# A nanobody against a STAS domain from Geodermatophilaceae

How does a small binder grip a surface that is part grease, part charge and part bare backbone? That is the problem posed by this site on a STAS domain-containing protein from Geodermatophilaceae, where leucines sit among aspartates and arginines on helices beside an exposed loop. Every structure and outcome discussed here is a computational prediction, with no measurement behind it.

The target sequence: MTTTPAGRGIVRLLNTADGRALCLAGEVDADAVDAFLRRYGREPVRVDRIDAGSVTWLSEPAVDLVLDHLDAAGRAGRPVACSGPPQVRRLLAGGHASRTVPTEEGPAHPWT

The starting nanobody (VHH): EVQLVESGGGLVQAGGSLRLSCVASGIDVSESYLAWYRQPPGNERDWVATIGAGGIYYADSVKGRFTVSRDNAKNTLYLQMNSLEPEDTATYYCWDSYDDIWGQGTLVTVSS

Computed backbone of the complex, before any changes:
């Protein structure tokens, strides 16, 4: 439903023959994330992959959205690959590094 | 180029322990989204544990017996397996979500 101008970011769920994908493209700002959450709800949904291959930049809320979906898949025991260019991976690692990361016996932080 | 190499598998008596290693190159284990899976003979690949943004998650069948940890200086992910049972017999794989890369696997055989 959303029309995206050149360079403007988008987040959507696509149902494909290969399964459901969380797709991000462009400069994904807080407004794009908020629009996604209003449409699909705030709880992570089941996805089979995350495709950030056309992302040029992720805002902090967009990083959180991606990581929340990865964590939900991880808790469910599903291998959900998250593709993206190197700059996107660096942003995800930065957000990942800012979260509580358990040590060896790591606390169970299902939520914080 | 991203590579994951598992090692540490072998034959062990029930009740015994093993520690598996997954040595990574081309990525930084401390900033990665990684998991352990296992494939019992003749069966599908089953999830074992994930080290993710929100914590470390374990399959119910291994909780309390298996522990995941990282050694950032060696760029290595570990799986400490205690109180092993014959049902733990499988080829164990590590997996990197960001690159969708699997290791070659290391065979663990637990004899009764």
């Amino acid at each position: 439903m959303t029309t995206t101008p050149a360079g403007r970011g988008i987040v959507r769920l696509l149902n494909t023959a290969d399964g459901r994908a969380l797709c991000l493209a462009g400069e994904v700002d807080a407004d794009a994330v908020d629009a996604f959450l209003r449409r699909y709800g705030r709880e992570p949904v089941r996805v089979d992959r995350i495709d950030a291959g056309s992302v040029t930049w992720l805002s902090e809320p967009a990083v959180d959205l991606v990581l929340d979906h990865l964590d939900a898949a991880g808790r469910a025991g599903r291998p959900v690959a998250c593709s993206g260019p190197p700059q996107v991976r660096r942003l995800l690692a930065g957000g990942h590094a800012s979260r509580t990361v358990p040590t060896e016996e790591g606390p169970a932080h299902p939520w914080t | 180029e991203v590579q994951l190499v598992e090692s540490g598998g072998g034959l062990v008596q029930a009740g015994g322990s093993l520690r598996l290693s997954c040595v990574a190159s081309g990525i930084d284990v401390s900033e990665s989204y990684l998991a352990w899976y296992r494939q019992p003979p003749g069966n599908e690949r089953d999830w074992v544990a994930t080290i993710g943004a929100g914590g470390i998650y374990y399959a119910d069948s291994v909780k309390g017996r298996f522990t995941v940890s990282r050694d950032n200086a060696k760029n290595t992910l570990y799986l400490q397996m205690n109180s092993l049972e014959p049902e733990d017999t499988a080829t164990y794989y590590c997996w990197d979500s960001y690159d969708d890369i699997w290791g070659q696997g290391t065979l663990v055989t637990v004899s009764s």

Residues are numbered sequentially along each chain, without an antibody numbering scheme. Each round mutates the parent sequence, meaning the best design so far, and is judged against it.

At the outset, the binder's CDR3 lies along the target's P79 to C82 and reaches R89 and L92. CDR2 faces the helix carrying the target's D71, G74 and R75, while CDR1 touches its L70 and A93.

## The CDR3 side chains

Is W95I predicted to improve binding, or is it a liability?

Result: It's a major liability. The binder's W95 rests on the target's P79, V80 and A81, whereas the isoleucine variant has no reliable pose. A broad indole can cover a stretch of loop that a short, branched side chain probably cannot.

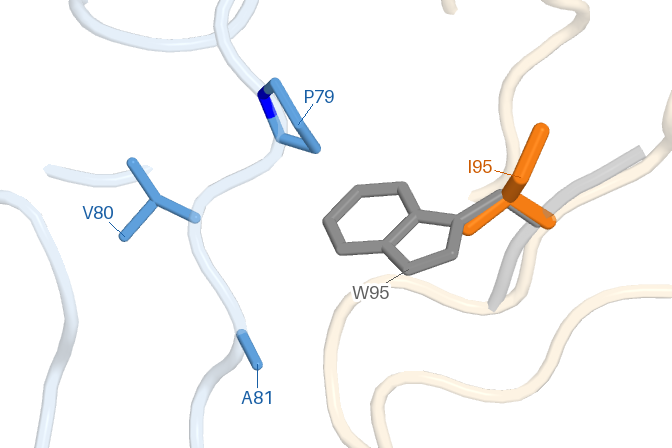
W95I laid onto the parent's pose beside target P79, V80 and A81, with the old side chain gray, the new one orange and target residues blue. Here and below, any dashes link polar atoms that lie close in one sampled model; the text goes by what most predictions agree on, which may be fewer bonds.

Is the computed effect of Y98V on affinity positive, negative, or null?

Result: Strongly negative. The binder's Y98 packs against target C82 and L92, and its backbone hydrogen-bonds to R89. With valine, the complex cannot be placed with confidence. Valine is hydrophobic, but may be too short to fill the ring's space.

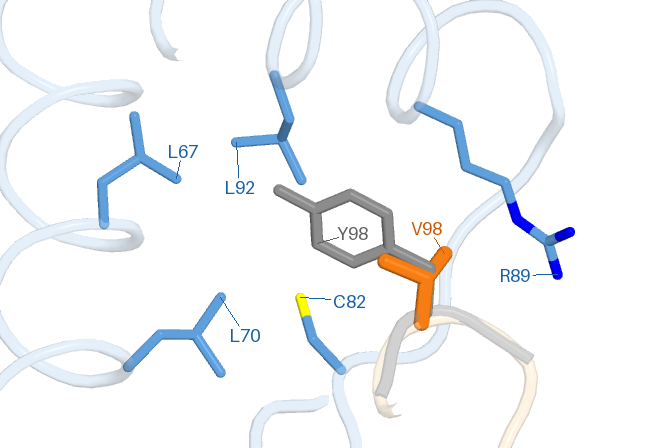
Y98V laid onto the parent's pose, near target C82, R89 and L92.

Will Y98L let the binder engage the target more strongly in the model?

Result: No, less strongly, though the drop is smaller than with valine. Again the pose is uncertain, so we cannot say whether the contacts with target C82 and L92 survive. Leucine's extra reach may replace part of the ring, but it offers no flat face.

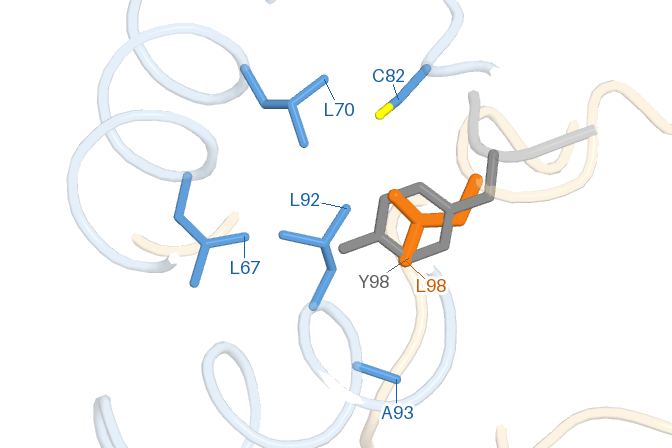
Y98L among target L67, L70, C82 and L92.

## In and around CDR2 and CDR1

Any predicted binding penalty from T50V?

Result: Yes, a heavy one. The binder's T50 sits against target G74, and the valine variant finds no dependable pose. The swap trades a hydroxyl for a methyl at nearly constant size, which suggests that a polar group matters beside the glycine's exposed backbone.

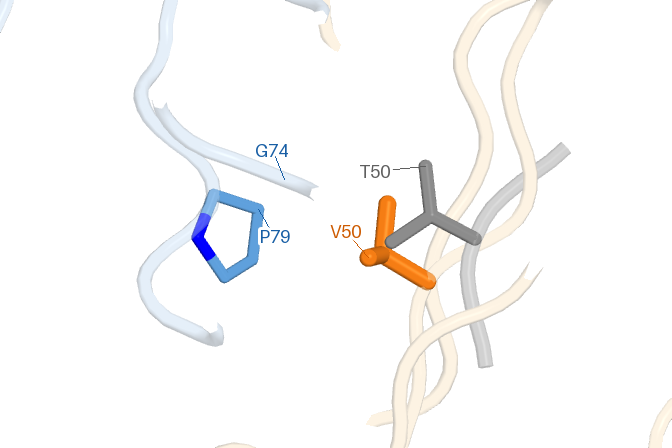
T50V beside target G74 and P79.

Does Y58A improve modelled binding, or is it a liability?

Result: It's a serious liability. The binder's Y58 only grazes target E104, yet with alanine the docking becomes uncertain. So faint a contact does not explain the loss; perhaps the ring supports the nanobody's own structure.

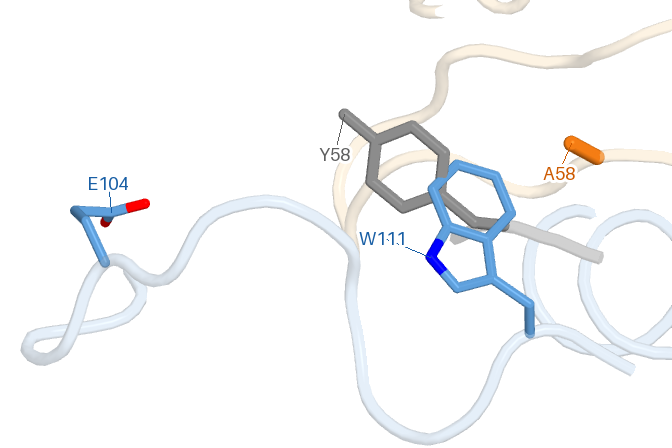
Y58A with target E104 and W111.

Is the expected effect of S32T on affinity positive, negative, or null?

Result: Negative, by a wide margin. The binder's S32 makes no lasting contact with the target, and the threonine variant has no trustworthy pose. The contacts offer no explanation, although an added methyl could disturb the shape of CDR1.

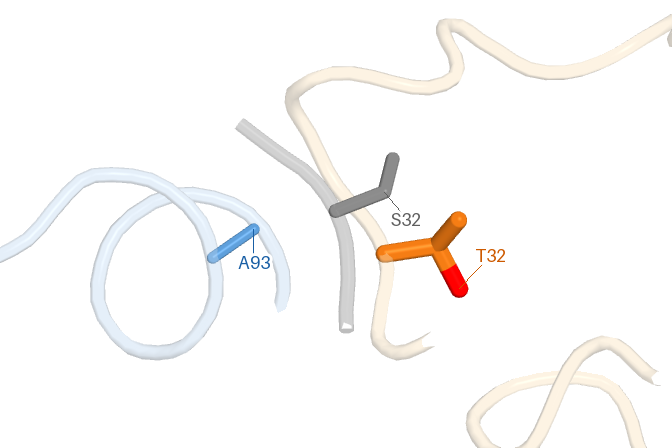
S32T near target A93.

Will S30T let the binder engage the target more strongly, as computed?

Result: No, far less strongly. The binder's S30 also has no stable partner on the target, and threonine again leaves the placement in doubt. The contacts are silent on the cause, but evidently a residue need not touch the target to matter.

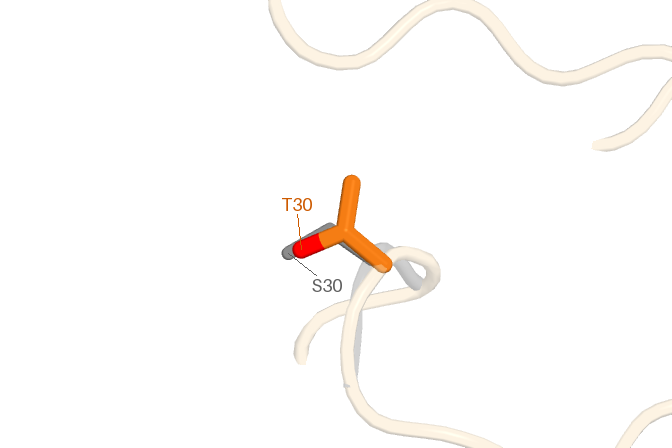
S30T laid onto the parent's pose, with no target residue close enough to draw.

## CDR3 against the target's nonpolar surface

Any binding penalty expected from W95L?

Result: Yes, a large one. Tryptophan's contacts with target P79, V80 and A81 give way to an unresolved pose. Leucine and isoleucine both fare badly, so hydrophobicity alone seems insufficient without the indole's breadth. The starting design is still the parent sequence.

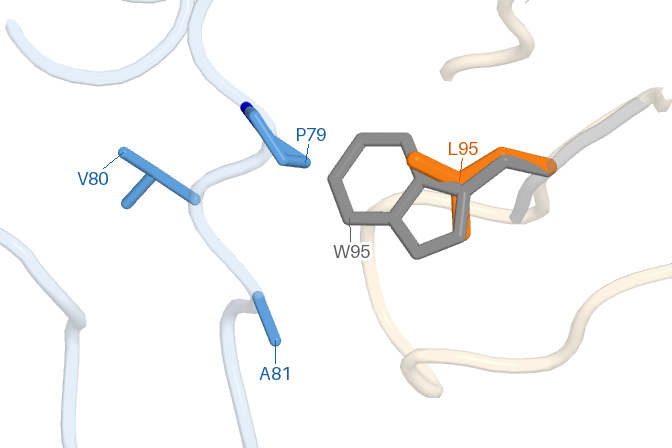
W95L laid onto the parent's pose, against target P79, V80 and A81.

Does Y98F improve predicted binding, or is it a liability?

Result: It improves binding, and F98 enters the parent sequence. As the pose shifts, the ring keeps target C82 and L92 and adds L70, while the backbone hydrogen bond to R89 drops out. Taken with valine and leucine, this suggests a nonpolar patch that prefers an aromatic ring and has little use for a hydroxyl.

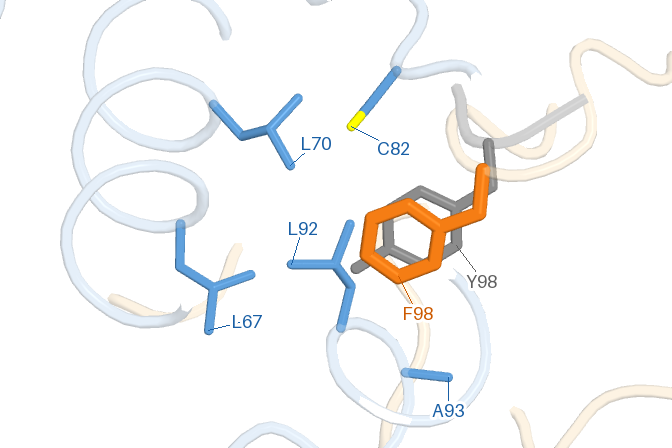
Y98F among target L67, L70, C82 and L92.

## CDR2 along the target's helix

Is the modelled effect of Y57Q on affinity positive, negative, or null?

Result: Sharply negative. In the current parent, Y57 hydrogen-bonds to target D71 and packs against D71 and R75; glutamine merely brushes them. The binder shifts, and although its Y33 gains a hydrogen bond to D71, its Y33, T50 and G54 lose contacts along the helix. A flexible amide seems a poor substitute for the ring.

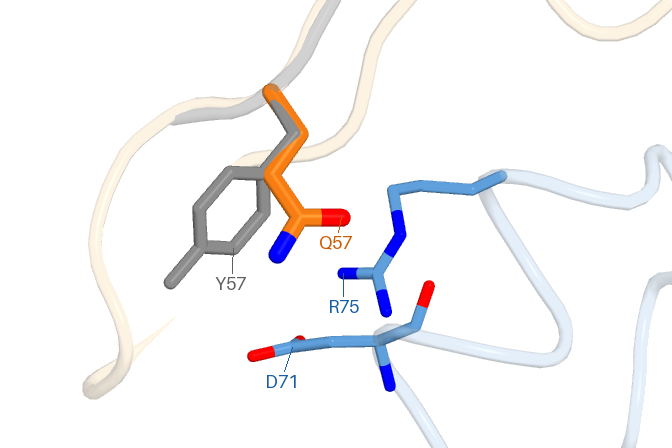
Y57Q near target D71 and R75, with the old binder laid onto the new pose.

Will G54R let the binder engage the target more strongly in the prediction?

Result: Yes, far more strongly, and R54 is carried forward. Glycine offers only a backbone hydrogen bond to target D71. Arginine keeps it, packs against D71 and forms salt bridges with target D64 and D68. A long, positive side chain suits this acidic helix face, which likely explains the gain. The pose also moves: the binder's Y33 and F98 give up contacts with target L70, and Y33 picks up L67 and the backbone of L92.

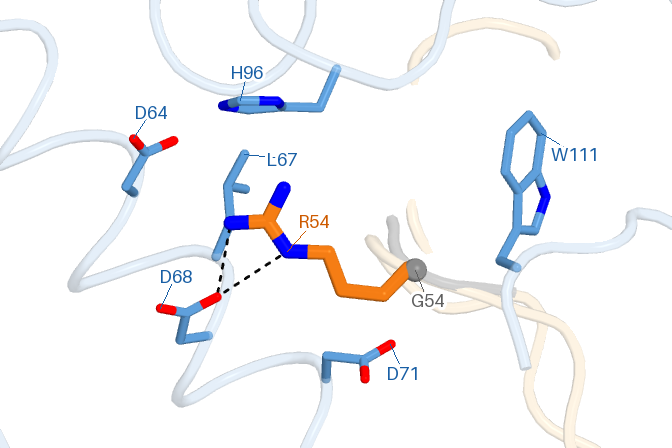
G54R with target D64, L67, D68 and D71, the old binder laid onto the new pose.

Any computed binding penalty from Y57F?

Result: None, and no bonus either, so the parent sequence keeps Y57. Phenylalanine loses the hydrogen bond to target D71 but packs against D71, G74 and R75. In the shifted pose, the binder's Y33 leaves L67 and L92 to hydrogen-bond with L70 and D71. Set beside glutamine, this implies that the ring matters more than its hydroxyl.

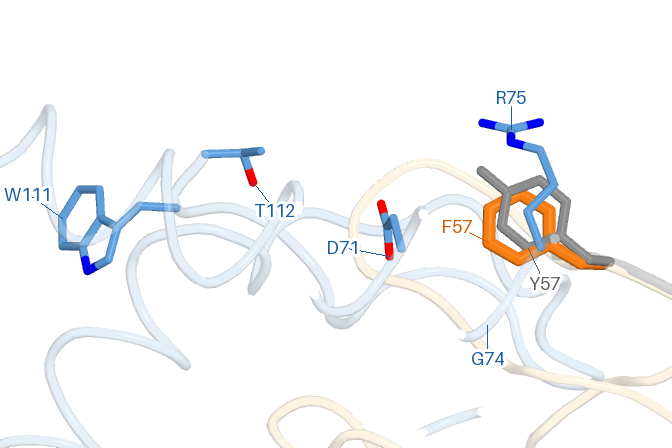
Y57F beside target D71, G74 and R75.

Is A53L expected to improve binding, or is it a liability?

Result: It improves binding, and L53 joins the parent sequence. Alanine touches target L67, and its backbone hydrogen-bonds to D71. Leucine gives up that bond but spans L67, L92 and A93, plausibly burying more nonpolar surface. The pose adjusts, with the binder's Y33 moving from L67 and L92 to P79 and the backbone of L70 and G74. Its R54 loses the salt bridge to target D64.

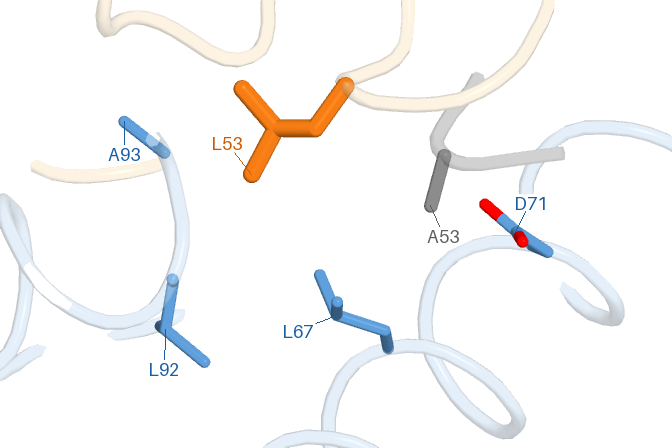
A53L among target L67, D71, L92 and A93.

Is the predicted effect of R54V on affinity positive, negative, or null?

Result: Negative. R54 now forms salt bridges with target D68 and D71 and hydrogen-bonds to the backbone of L67. Valine retains the packing on L67 and D71 and gains a backbone hydrogen bond to target H96, but cannot pair with the acids. Elsewhere, the binder's Y57 gains D71, while its Y37 and T50 lose P79 and G74. Since arginine outdoes both glycine and valine, its charge and reach are the likely assets.

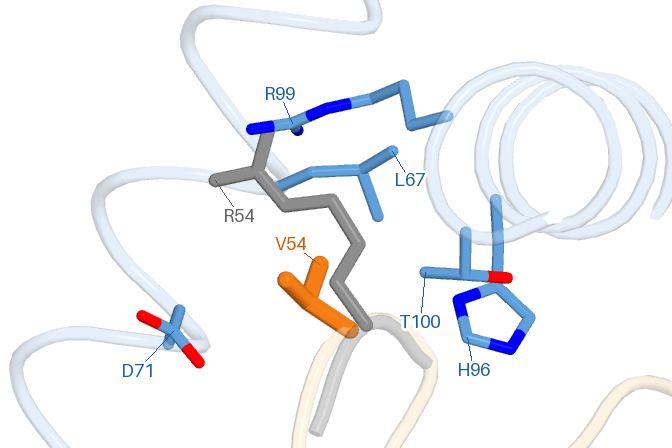
R54V near target L67, D71 and H96, with the old binder laid onto the new pose.

## The CDR1 and CDR2 side chains flanking the helix

Will E31Q let the binder engage the target more strongly, by computation?

Result: No, about as strongly, and E31 stays. Glutamine keeps the contact with target A93 but gives up glutamate's salt bridge to R90, and the binder's Y57 loses a hydrogen bond to R75. The salt bridge apparently adds little, perhaps because water competes for both charges.

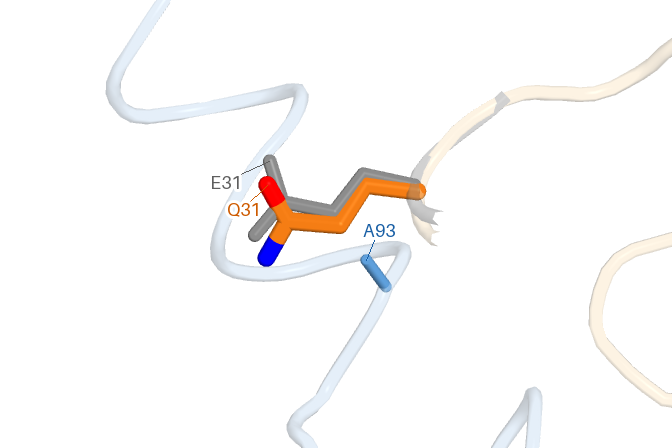
E31Q beside target A93, with the old binder laid onto the new pose.

Any modelled binding penalty from Y33H?

Result: Yes, a steep one. The binder's Y33 hydrogen-bonds to the backbone of target L70 and G74 and packs against L70 and P79. Histidine keeps only the L70 packing, probably because it is too short to reach the rest. Nearby, the binder's Y57 gains packing on target D71 as R54 loses it.

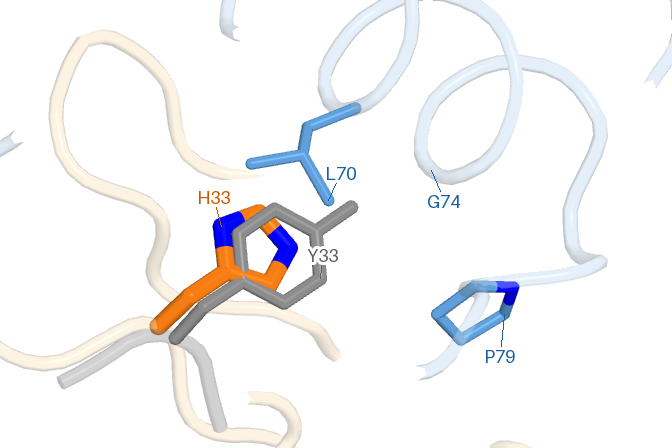
Y33H with target L70, G74 and P79.

Does Y57S improve computed binding, or is it a liability?

Result: It's a severe liability. Y57 lies against target G74 and R75 and hydrogen-bonds to R75, while serine holds no consistent contact. The binder's Y33 gains a bond to D71 but loses G74 and P79, and R54 loses its packing on D71. Serine has a hydroxyl without a ring and phenylalanine the reverse, so their outcomes point to the ring as the important part.

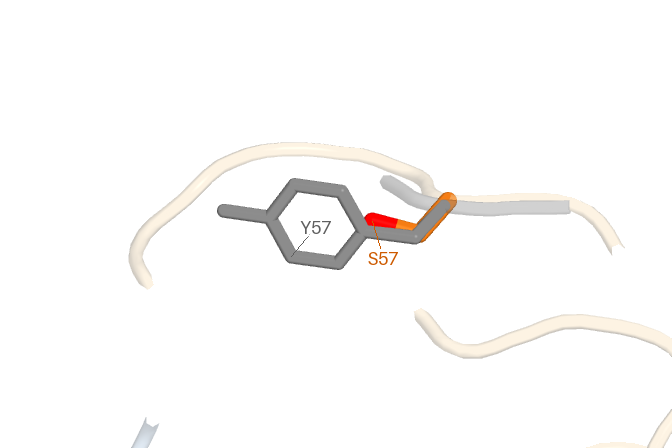
Y57S, with the old binder laid onto the new pose and no target residue close enough to draw.

## The whole interface

The best design carries Y98F, G54R and A53L. It has a confidently modelled interface and is predicted to bind far better than the starting nanobody.

Its sequence: EVQLVESGGGLVQAGGSLRLSCVASGIDVSESYLAWYRQPPGNERDWVATIGLRGIYYADSVKGRFTVSRDNAKNTLYLQMNSLEPEDTATYYCWDSFDDIWGQGTLVTVSS

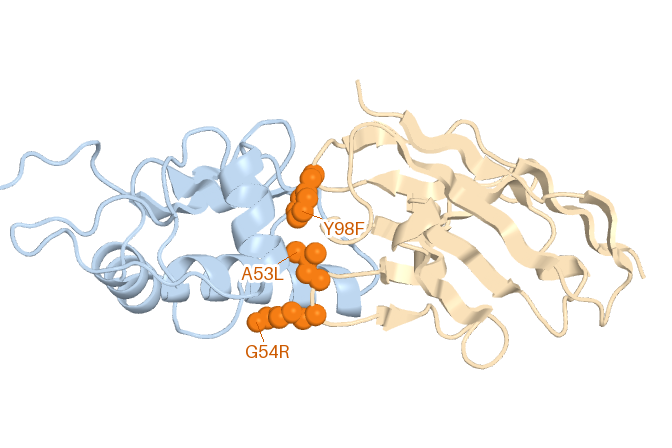
The final complex, with the target pale blue, the binder pale orange and the side chains that differ from the start as orange spheres.

So what does this target want? The predictions favor a set of aromatic rings on the binder. W95 covers the target's P79 to A81, F98 sits against C82, R89 and L92, and tyrosine or phenylalanine at 57 lies over G74 and R75. Y33 supplies both packing and hydrogen bonds to the helix backbone.

In CDR2, they favor leucine at 53 for the target's nonpolar L67, L92 and A93, arginine at 54 for its acidic D68 and D71, and the small, polar T50 against G74. The charge at binder position 31 appears optional. The binder's Y37, W47, S97, D99 and D100 also make contacts, including a salt bridge from D99 to target R89, but their importance is untested.

The predictions argue against aliphatic side chains at binder positions 95 and 98, glutamine or serine at 57, histidine at 33, and valine at 50 or 54. They also favor leaving S30, S32 and Y58 alone, even though these make little or no contact with the target.